Single replacements in an antibody Fv against an XRE family transcriptional regulator

Target, an XRE family transcriptional regulator: MTNEKRVIENLRENYQEIISNYVITAYAASRHASVSAGMVCTPPLSSLSNIKNIVKSFSNTCDIYPSIIKYCEEKDIAENELYKKAHVSKTVFSKIRSMKDTGYKPSKSTILCLCLALELNNKETEEMLNIAGYSLSGDIIADKIVSYCISKRYYDVYDIENLILEKTGGAYLYS

Starting Fv, numbered sequentially along each chain: VH: QVQLVQSGAEVKKPGASVKVSCKAFGYTSDSYAIHWVRQAPGQGLEWVGWIVFSKGATNYAQKFQGRVTMTRDTSISTAYMELSRLRSDDTAVYYCARLDPDIGTLDIWGQGTMVTVSS VL: DIQMTQSPSSVSASVGDRVTIACRASESIDSFLNWYQQRPGKAPQLLIYAASRLVSGVPSRFSGSGSGTDFTLTINSLQPEDFATYYCQQYLDYPLTFGGGTKLEIK

The predicted pose of the binder on its target:
């Protein structure tokens, strides 16, 4: 059994102990709603006479594409290699490229799959999610499973999704 | 909205089988699971199992393993639970419920199907 | 299997009262606990998930607390429609298991 397979098998065999005691360490205030307190995806409350400036500000604070490019450069991964590994369609990835201009909001599952394909740690994953107004939540079993796997440097989306399905009865990452 | 509508009440003799249906209405993602929970008269709730609609994967409580079969027909958005070798203590209301994929809990329930097993 | 013990099995109360229902898990379930209300002849309705999260549309007089093994449902200022049976249920792991129920009756 490979070292990677030992991570998922240990999690399955010791599920109750691991998940009931695991704390998502990269996040201290994930209890806020779907909107991150530090990264607002809504326009400022300033005057609407500056619509062009408001749109630019909104786009800059909610756009995950610059972070994706940064990680692609750091990890030496081409964009097409990334979205194939993440099981994200070319069409959806193209929408992410232009999201600052269009207001497109990727799903939480799409962002998680990109983070797993980039092999990000929990801090980097939480930062990426927060840009788009999401978070990892200790109240969601699927998020604890994903966060635990990331903490062990386990990134196989199929194995992670299969365990989520087994334990929750619902698809989470490929929805 | 999403709504679950179950088949009507059944009266069966011991040793027979029963098949209860659960039809989903509204727009569907087929990535959800349908859970089955039963309640004997005057008693509490007991989980029977689930079926994932998209893949047909199942998970049964050990008590029902070997007697329960859960299936689905994606073309008509319907899940089924079949319980065989019925006994009088299988007399119960059988509920289907859909797991909410966003919060991971059973938030939509069918109206229940009374199954009476008597000689 | 994770056993859920609910107490009391029944309680008599008047409109306007505060009622507290306890639920204990045989092993830690973190906060993965649901509370359901079941009116006579009806399917259960989810009130609270994750031990303390109110479902949208549920009156604020309902609240949940606890984590680990010990949990509480509190109903403040009881209303006529609250006379029902209440169930806790863990969802950390399968099989899903329910408490035995608490029947809330009019005094």
């Amino acid at each position: 059994m490979t070292n990677e397979k030992r991570v998922i098998e240990n999690l399955r065999e010791n599920y109750q102990e691991i998940i009931s005691n695991y704390v998502i360490t990269a996040y201290a205030a994930s209890r806020h709603a779907s909107v991150s307190a530090g990264m607002v995806c809504t326009p400022p409350l300033s005057s609407l006479s500056n619509i062009k400036n408001i749109v630019k500000s909104f786009s800059n604070t909610c756009d995950i594409y610059p972070s994706i490019i940064k990680y692609c450069e750091e990890k030496d991964i081409a964009e097409n290699e990334l979205y194939k590994k993440a099981h994200v369609s070319k069409t959806v990835f193209s929408k992410i490229r232009s999201m600052k201009d269009t207001g497109y909001k990727p799903s939480k599952s799409t962002i998680l799959c990109l983070c797993l394909a980039l092999e990000l740690n929990n801090k980097e994953t939480e930062e990426m999610l927060n840009i788009a107004g999401y978070s990892l939540s200790g109240d969601i079993i699927a998020d604890k499973i994903v966060s635990y796997c990331i903490s062990k440097r386990y990134y196989d989306v199929y194995d992670i999704e299969n365990l989520i399905l087994e334990k929750t009865g619902g698809a989470y990452l490929y929805s | 909205q999403v709504q679950l509508v179950q088949s009507g009440a059944e009266v069966k003799k011991p040793g027979a089988s029963v098949k209860v249906s659960c039809k989903a209405f509204g727009y569907t993602s087929d990535s959800y699971a349908i859970h089955w929970v039963r309640q004997a008269p005057g008693q509490g709730l007991e989980w029977v199992g689930w079926i994932v609609f998209s893949k047909g994967a199942t998970n049964y409580a050990q008590k029902f393993q070997g007697r329960v079969t859960m299936t689905r027909d994606t073309s008509i958005s319907t899940a089924y639970m079949e319980l065989s070798r019925l006994r009088s203590d299988d007399t119960a209301v059988y509920y289907c419920a859909r797991l909410d994929p966003d919060i991971g809990t059973l938030d939509i329930w069918g109206q229940g199907t009374m199954v009476t097993v008597s000689s | 299997d994770i056993q859920m013990t609910q107490s009391p099995s029944s309680v008599s109360a008047s409109v306007g009262d505060r009622v507290t229902i306890a639920c204990r898990a045989s092993e830690s379930i973190d906060s993965f606990l649901n509370w359901y209300q079941q009116r006579p002849g009806k399917a259960p309705q989810l009130l609270i998930y994750a031990a303390s999260r109110l479902v949208s549309g549920v009156p604020s007089r309902f609240s949940g607390s606890g984590s680990g093994t010990d949990f509480t449902l509190t109903i403040n200022s009881l209303q006529p429609e609250d006379f029902a049976t209440y169930y806790c249920q863990q969802y950390l792991d399968y099989p899903l298991t329910f408490g035995g129920g608490t029947k809330l009756e009019i005094k």

All structures and outcomes here were predicted by computation, and none was checked by experiment.

The first mutant carried light-chain L92W, in CDR-L3. Leu92 lay against target Tyr15, Gln16 and Ile19, and its backbone hydrogen-bonded to Tyr15. The L92W mutant was predicted to show weaker binding than the running best, then the starting Fv. It could not be placed on the target with confidence. The indole was probably too bulky for a space that suited leucine, and Leu92 stayed.

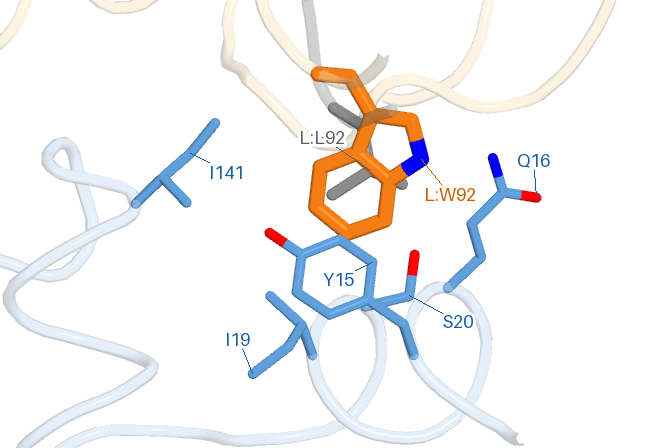
Light-chain L92W near target Tyr15, Gln16 and Ile19, with the old side chain in gray, the new one in orange and target residues in blue. Only one of the repeated predictions is pictured each time, with dashes for its possible hydrogen bonds; the text goes by what most predictions agree on, which may be fewer bonds.

Light-chain D30N replaced a CDR-L1 aspartate that touched target Ser20 and formed a salt bridge with target Lys144. With D30N made, the running best was expected to remain the better binder. The mutant had no reliable binding position. Asparagine is nearly the same shape as aspartate but neutral, so the missing charge opposite Lys144 was the likely cause.

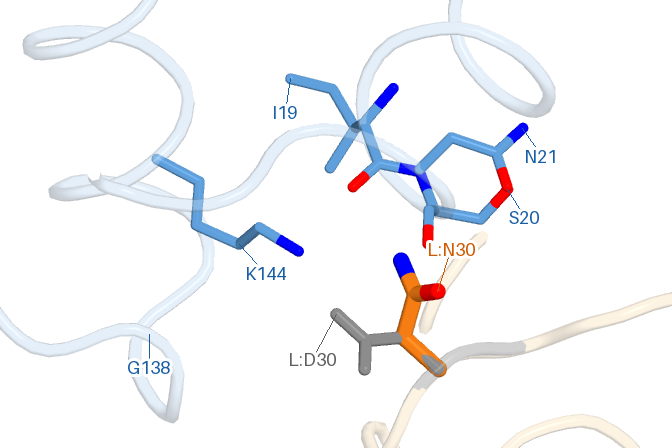
Light-chain D30N, overlaid on the earlier design's pose, near target Ser20 and Lys144.

Light-chain D93R reversed a charge in CDR-L3. Asp93 rested against target Tyr15 and Gln16, hydrogen-bonded to Gln16 and formed a salt bridge with target Lys167. The computed verdict on D93R was detrimental. No dependable complex emerged. A long, positive side chain may have crowded this spot or been repelled by Lys167.

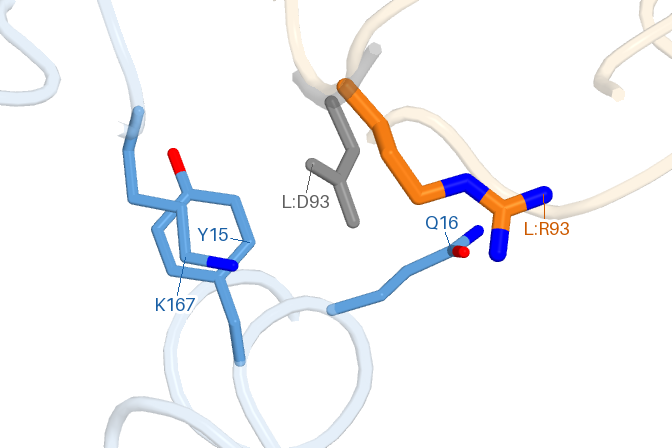
Light-chain D93R with target Tyr15, Gln16 and Lys167.

Light-chain D93S replaced the same aspartate, the neighbour of target Tyr15, Gln16 and Lys167. Put simply, D93S was predicted to make the Fv stick to the target far more tightly, and this mutant became the running best. Ser93 kept only a hydrogen bond to Gln16, while light-chain Glu27 gained one to the same residue. The salt bridge to Lys167 was evidently dispensable. A small, neutral side chain may have cost less to withdraw from water and let the nearby loops settle around Gln16.

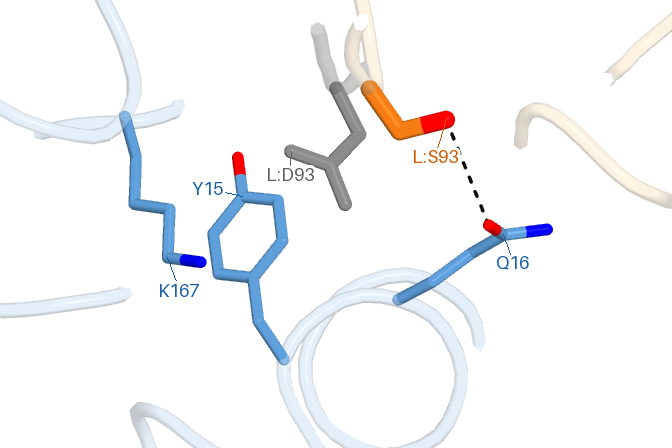
Light-chain D93S with target Tyr15, Gln16 and Lys167.

Light-chain A50R lengthened a CDR-L2 residue that sat against target Asp139. The A50R mutant was modelled as binding much less strongly and was dropped. Arg50 touched Asp139, formed a salt bridge with it and hydrogen-bonded to the backbone of target Gly138, and the light-chain Ser28 backbone gained a hydrogen bond to target Gln16. However, light-chain Phe32 lost contact with target Asp139 and Ile140, and light-chain Ser93 lost its bond to Gln16. Making room for arginine seemed to cost more in neighbouring packing than the new polar contacts returned.

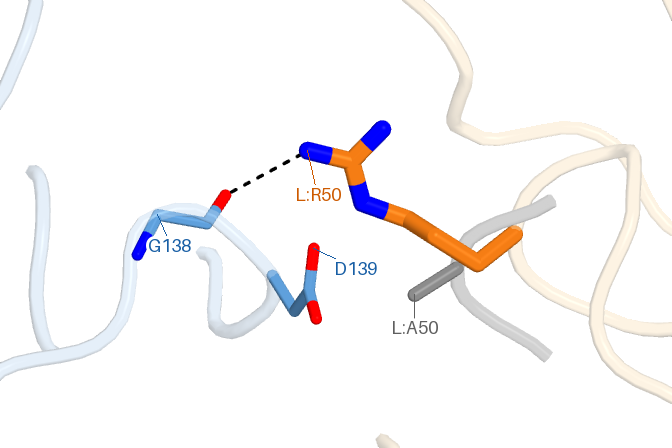
Light-chain A50R beside target Gly138 and Asp139.

Light-chain D30L put a hydrophobic residue in place of the CDR-L1 aspartate that met target Ser20 and Lys144. The D30L mutant was expected to show far weaker binding than the running best. Its position on the target was left uncertain. Leucine cannot pair with a lysine's charge, which again suggested that this salt bridge mattered.

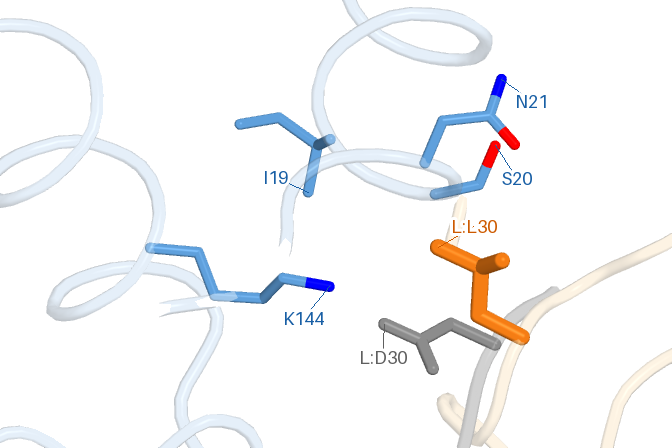
Light-chain D30L, overlaid on the earlier design's pose, near target Ile19, Ser20 and Lys144.

Light-chain S52K changed a CDR-L2 serine that had no consistent contact with the target. With S52K in place, the running best was outperformed in predicted binding, and the replacement was carried forward alongside D93S. Lys52 formed a salt bridge with target Asp139. Unlike arginine at light-chain position 50, it could probably reach this acid from the rim of the interface without disturbing the packing.

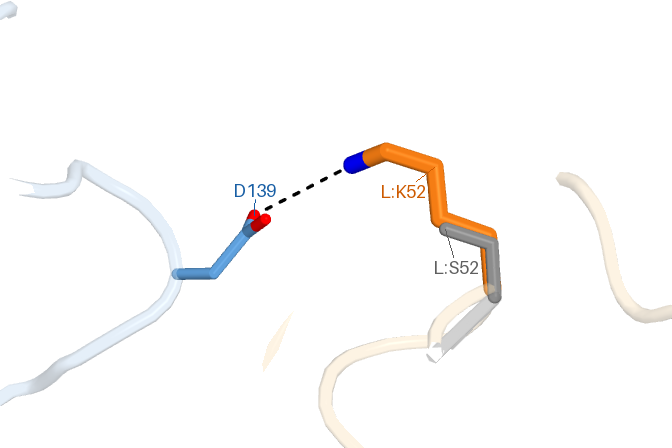
Light-chain S52K with target Asp139.

Light-chain F32Y added a hydroxyl to the CDR-L1 ring that lay across target Asp139, Ile140, Ile141 and Lys144. The predicted verdict on F32Y was strongly detrimental. The Fv shifted on the target, and Tyr32 touched target Tyr172 in place of the former partners. The original site presumably had neither room nor a hydrogen-bond partner for the hydroxyl, so Phe32 was retained.

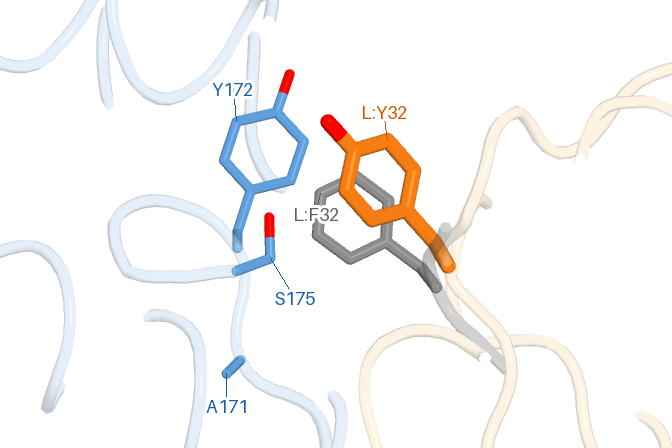
Light-chain F32Y, with the previous Fv overlaid on the mutant's pose, near target Ala171, Tyr172 and Ser175.

Light-chain Y91L removed a CDR-L3 aromatic ring that leaned on target Ile141. In short, Y91L made the modelled Fv hold the target far less tightly. No trustworthy bound arrangement was found. Although leucine is hydrophobic, it probably lacked the reach and flat face needed to cover Ile141.

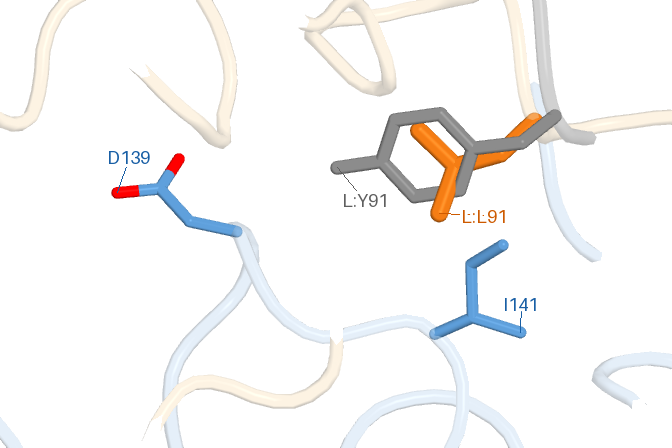
Light-chain Y91L near target Asp139 and Ile141.

Light-chain D30W brought a large aromatic residue to CDR-L1, where Asp30 touched target Ser20 and paired with target Lys144. According to the prediction, the D30W mutant bound much less strongly. It did not settle into a credible complex. An amide, an aliphatic chain and an aromatic ring had now all fallen short here, and the simplest shared explanation was the loss of negative charge.

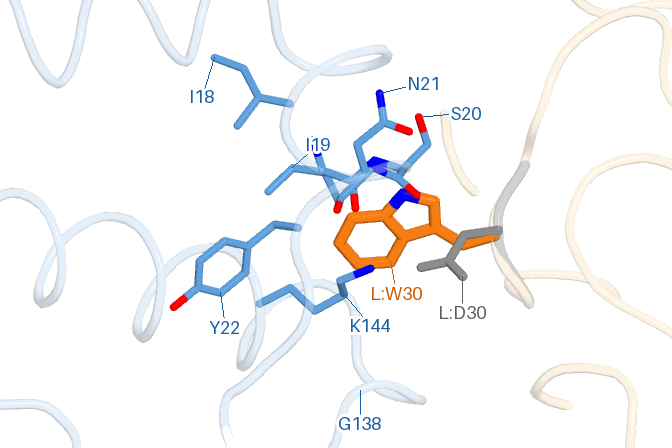
Light-chain D30W, overlaid on the earlier design's pose, near target Ile19, Ser20, Asn21 and Lys144.

Light-chain A50N placed an amide where the CDR-L2 alanine met target Asp139. The A50N mutant was predicted to show much weaker binding than the running best. Asn50 stayed against Asp139 and hydrogen-bonded to it, and heavy-chain Trp50 gained contact with target Leu165, but light-chain Phe32 came away from target Ile140. Both larger residues tried at light-chain position 50 had broken that contact, suggesting that alanine's small size let Phe32 sit closely on the target loop.

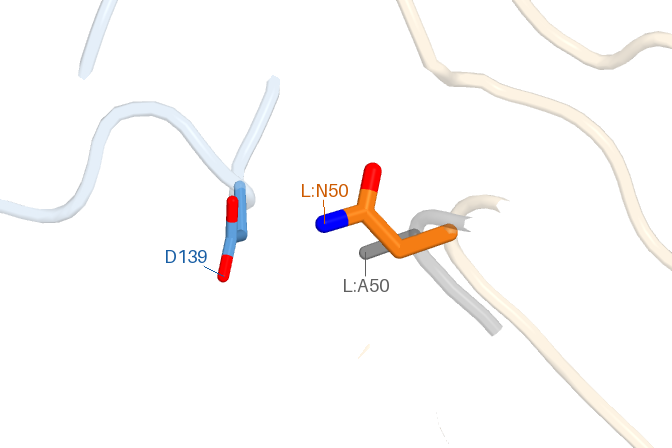
Light-chain A50N beside target Asp139.

Heavy-chain A33Y enlarged a CDR-H1 residue that lay against target Gly169. With A33Y made, the running best was computed to be by far the better binder. The mutant's placement was unreliable. An alanine facing a glycine allows two backbones to approach closely, and a tyrosine ring probably could not fit between them.

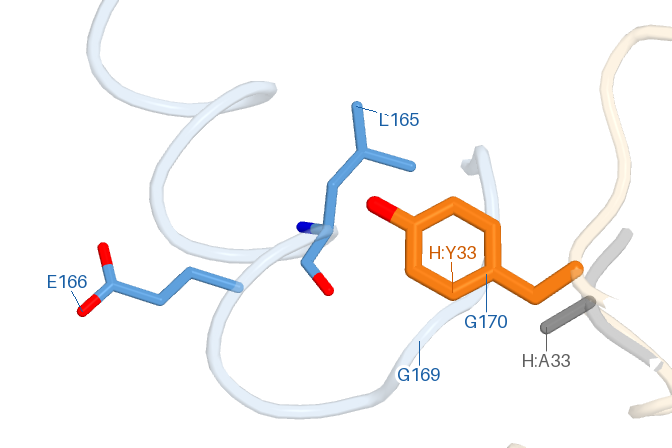
Heavy-chain A33Y near target Leu165, Glu166, Gly169 and Gly170.

Heavy-chain L106P altered a CDR-H3 leucine with no persistent target contact. The computed verdict on L106P was beneficial, and it joined light-chain D93S+S52K in the running best. Pro106 made no lasting contact either, and the backbone hydrogen bond from light-chain Leu92 to target Tyr15 disappeared. The contacts did not explain the gain. Proline may have stiffened the loop in a useful shape, but that remained conjecture.

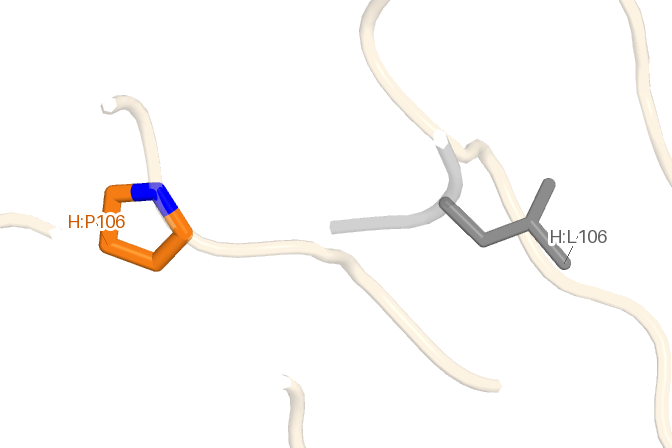
Heavy-chain L106P, with the previous Fv overlaid on the mutant's pose and no target residue near enough to be drawn.

Light-chain F32V shortened the CDR-L1 side chain that spanned target Asp139, Ile140, Ile141 and Lys144. Put simply, F32V was expected to loosen the Fv's grip on the target greatly. No well-defined binding position remained. Valine was probably too small to cover this patch. Taken with F32Y, the result pointed to a close fit around an unsubstituted phenyl ring.

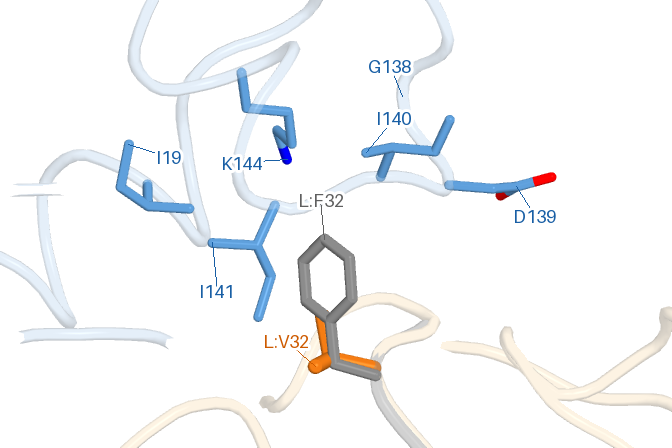
Light-chain F32V, overlaid on the earlier design's pose, near target Asp139, Ile140, Ile141 and Lys144.

Light-chain R53L replaced a CDR-L2 arginine that formed a salt bridge with target Asp139. The R53L mutant was predicted to bind about as strongly, so the running best kept Arg53. Leu53 still touched Asp139, without the charge pairing. This salt bridge apparently added little, perhaps because light-chain Lys52 already supplied a positive charge nearby.

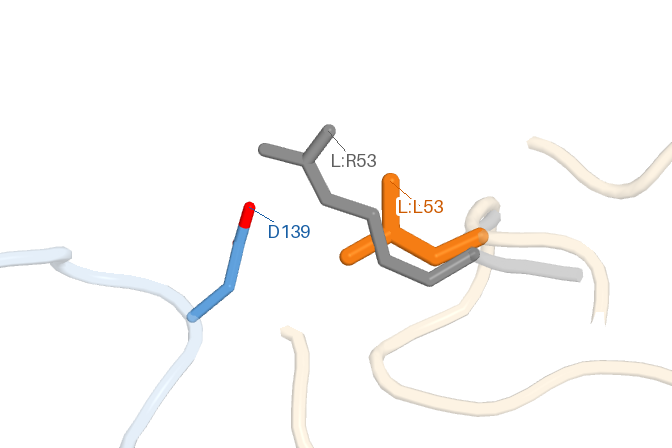
Light-chain R53L with target Asp139.

Light-chain Y94V trimmed a CDR-L3 tyrosine that, in the running best, lay along target Lys167 and hydrogen-bonded to its backbone. The Y94V mutant was expected to show stronger binding than the running best, and it was adopted. Val94 had no regular target contact, but heavy-chain Trp50 in CDR-H2 now met target Lys167 and Thr168. Target Gln16 gained a hydrogen bond with the light-chain Ser28 backbone and lost those with light-chain Glu27 and Ser93. The benefit was probably indirect, with the smaller side chain letting Trp50 close onto the target.

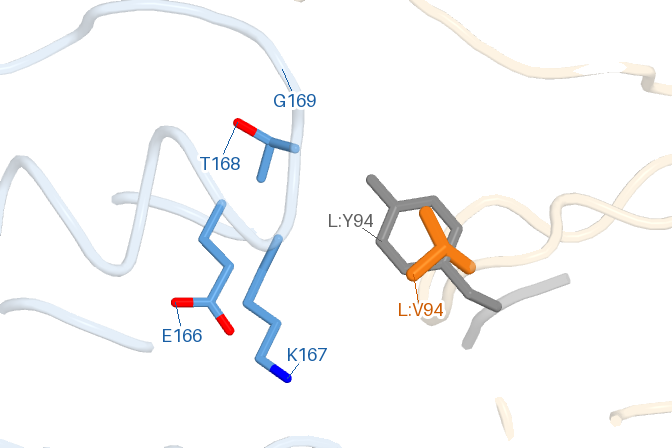
Light-chain Y94V near target Glu166, Lys167, Thr168 and Gly169.

The best design overall carried light-chain S52K+D93S+Y94V and heavy-chain L106P. Its predicted binding was far better than that of the starting Fv, and its interface was modelled with confidence.

Final sequence: VH: QVQLVQSGAEVKKPGASVKVSCKAFGYTSDSYAIHWVRQAPGQGLEWVGWIVFSKGATNYAQKFQGRVTMTRDTSISTAYMELSRLRSDDTAVYYCARLDPDIGTPDIWGQGTMVTVSS VL: DIQMTQSPSSVSASVGDRVTIACRASESIDSFLNWYQQRPGKAPQLLIYAAKRLVSGVPSRFSGSGSGTDFTLTINSLQPEDFATYYCQQYLSVPLTFGGGTKLEIK

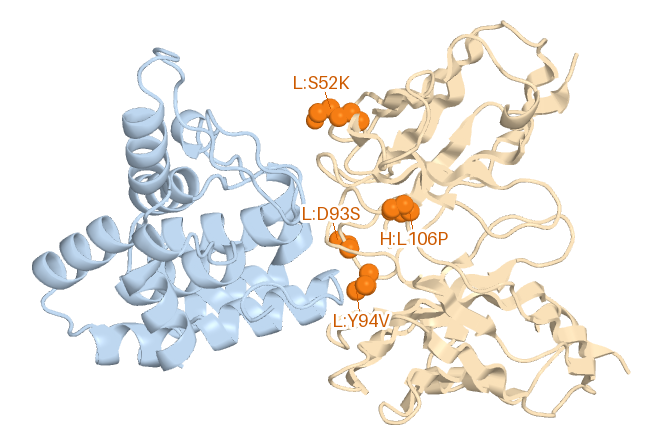
The whole final complex, with the target in pale blue, the Fv in pale orange and the side chains that differ from the start as orange spheres.

Taken together, the predictions favored a light chain fitted closely to the target's stretch from Asp139 to Lys144, where a loop runs into a helix. The preferred light-chain residues were phenylalanine at 32 to cover that patch, tyrosine at 91 against target Ile141, and a negatively charged aspartate at 30 opposite target Lys144. Light-chain Leu92 provided a medium-sized hydrophobic link between Ile141 and the target helix bearing Tyr15, Gln16 and Ile19, and its backbone bond to Tyr15 was present again in the final model. Heavy-chain Ser31, Ala33, Trp50, Val52 and Asn59 held the target from Leu165 to Ala171, although only Ala33 among them was varied.

Around these contacts the predictions favored small side chains: alanine at light-chain 50 and heavy-chain 33, serine at light-chain 93 and valine at light-chain 94. They also favored proline at heavy-chain 106, away from the target, and lysine at light-chain 52, although its salt bridge to target Asp139 did not persist in the final model. The replacements to avoid were those that neutralized light-chain Asp30, altered the rings of light-chain Phe32 or Tyr91, or added bulk at light-chain 50, 92 or 93 or heavy-chain 33. An extra hydrogen bond or salt bridge to target Asp139 did not improve predicted binding when it came at the expense of light-chain Phe32's packing.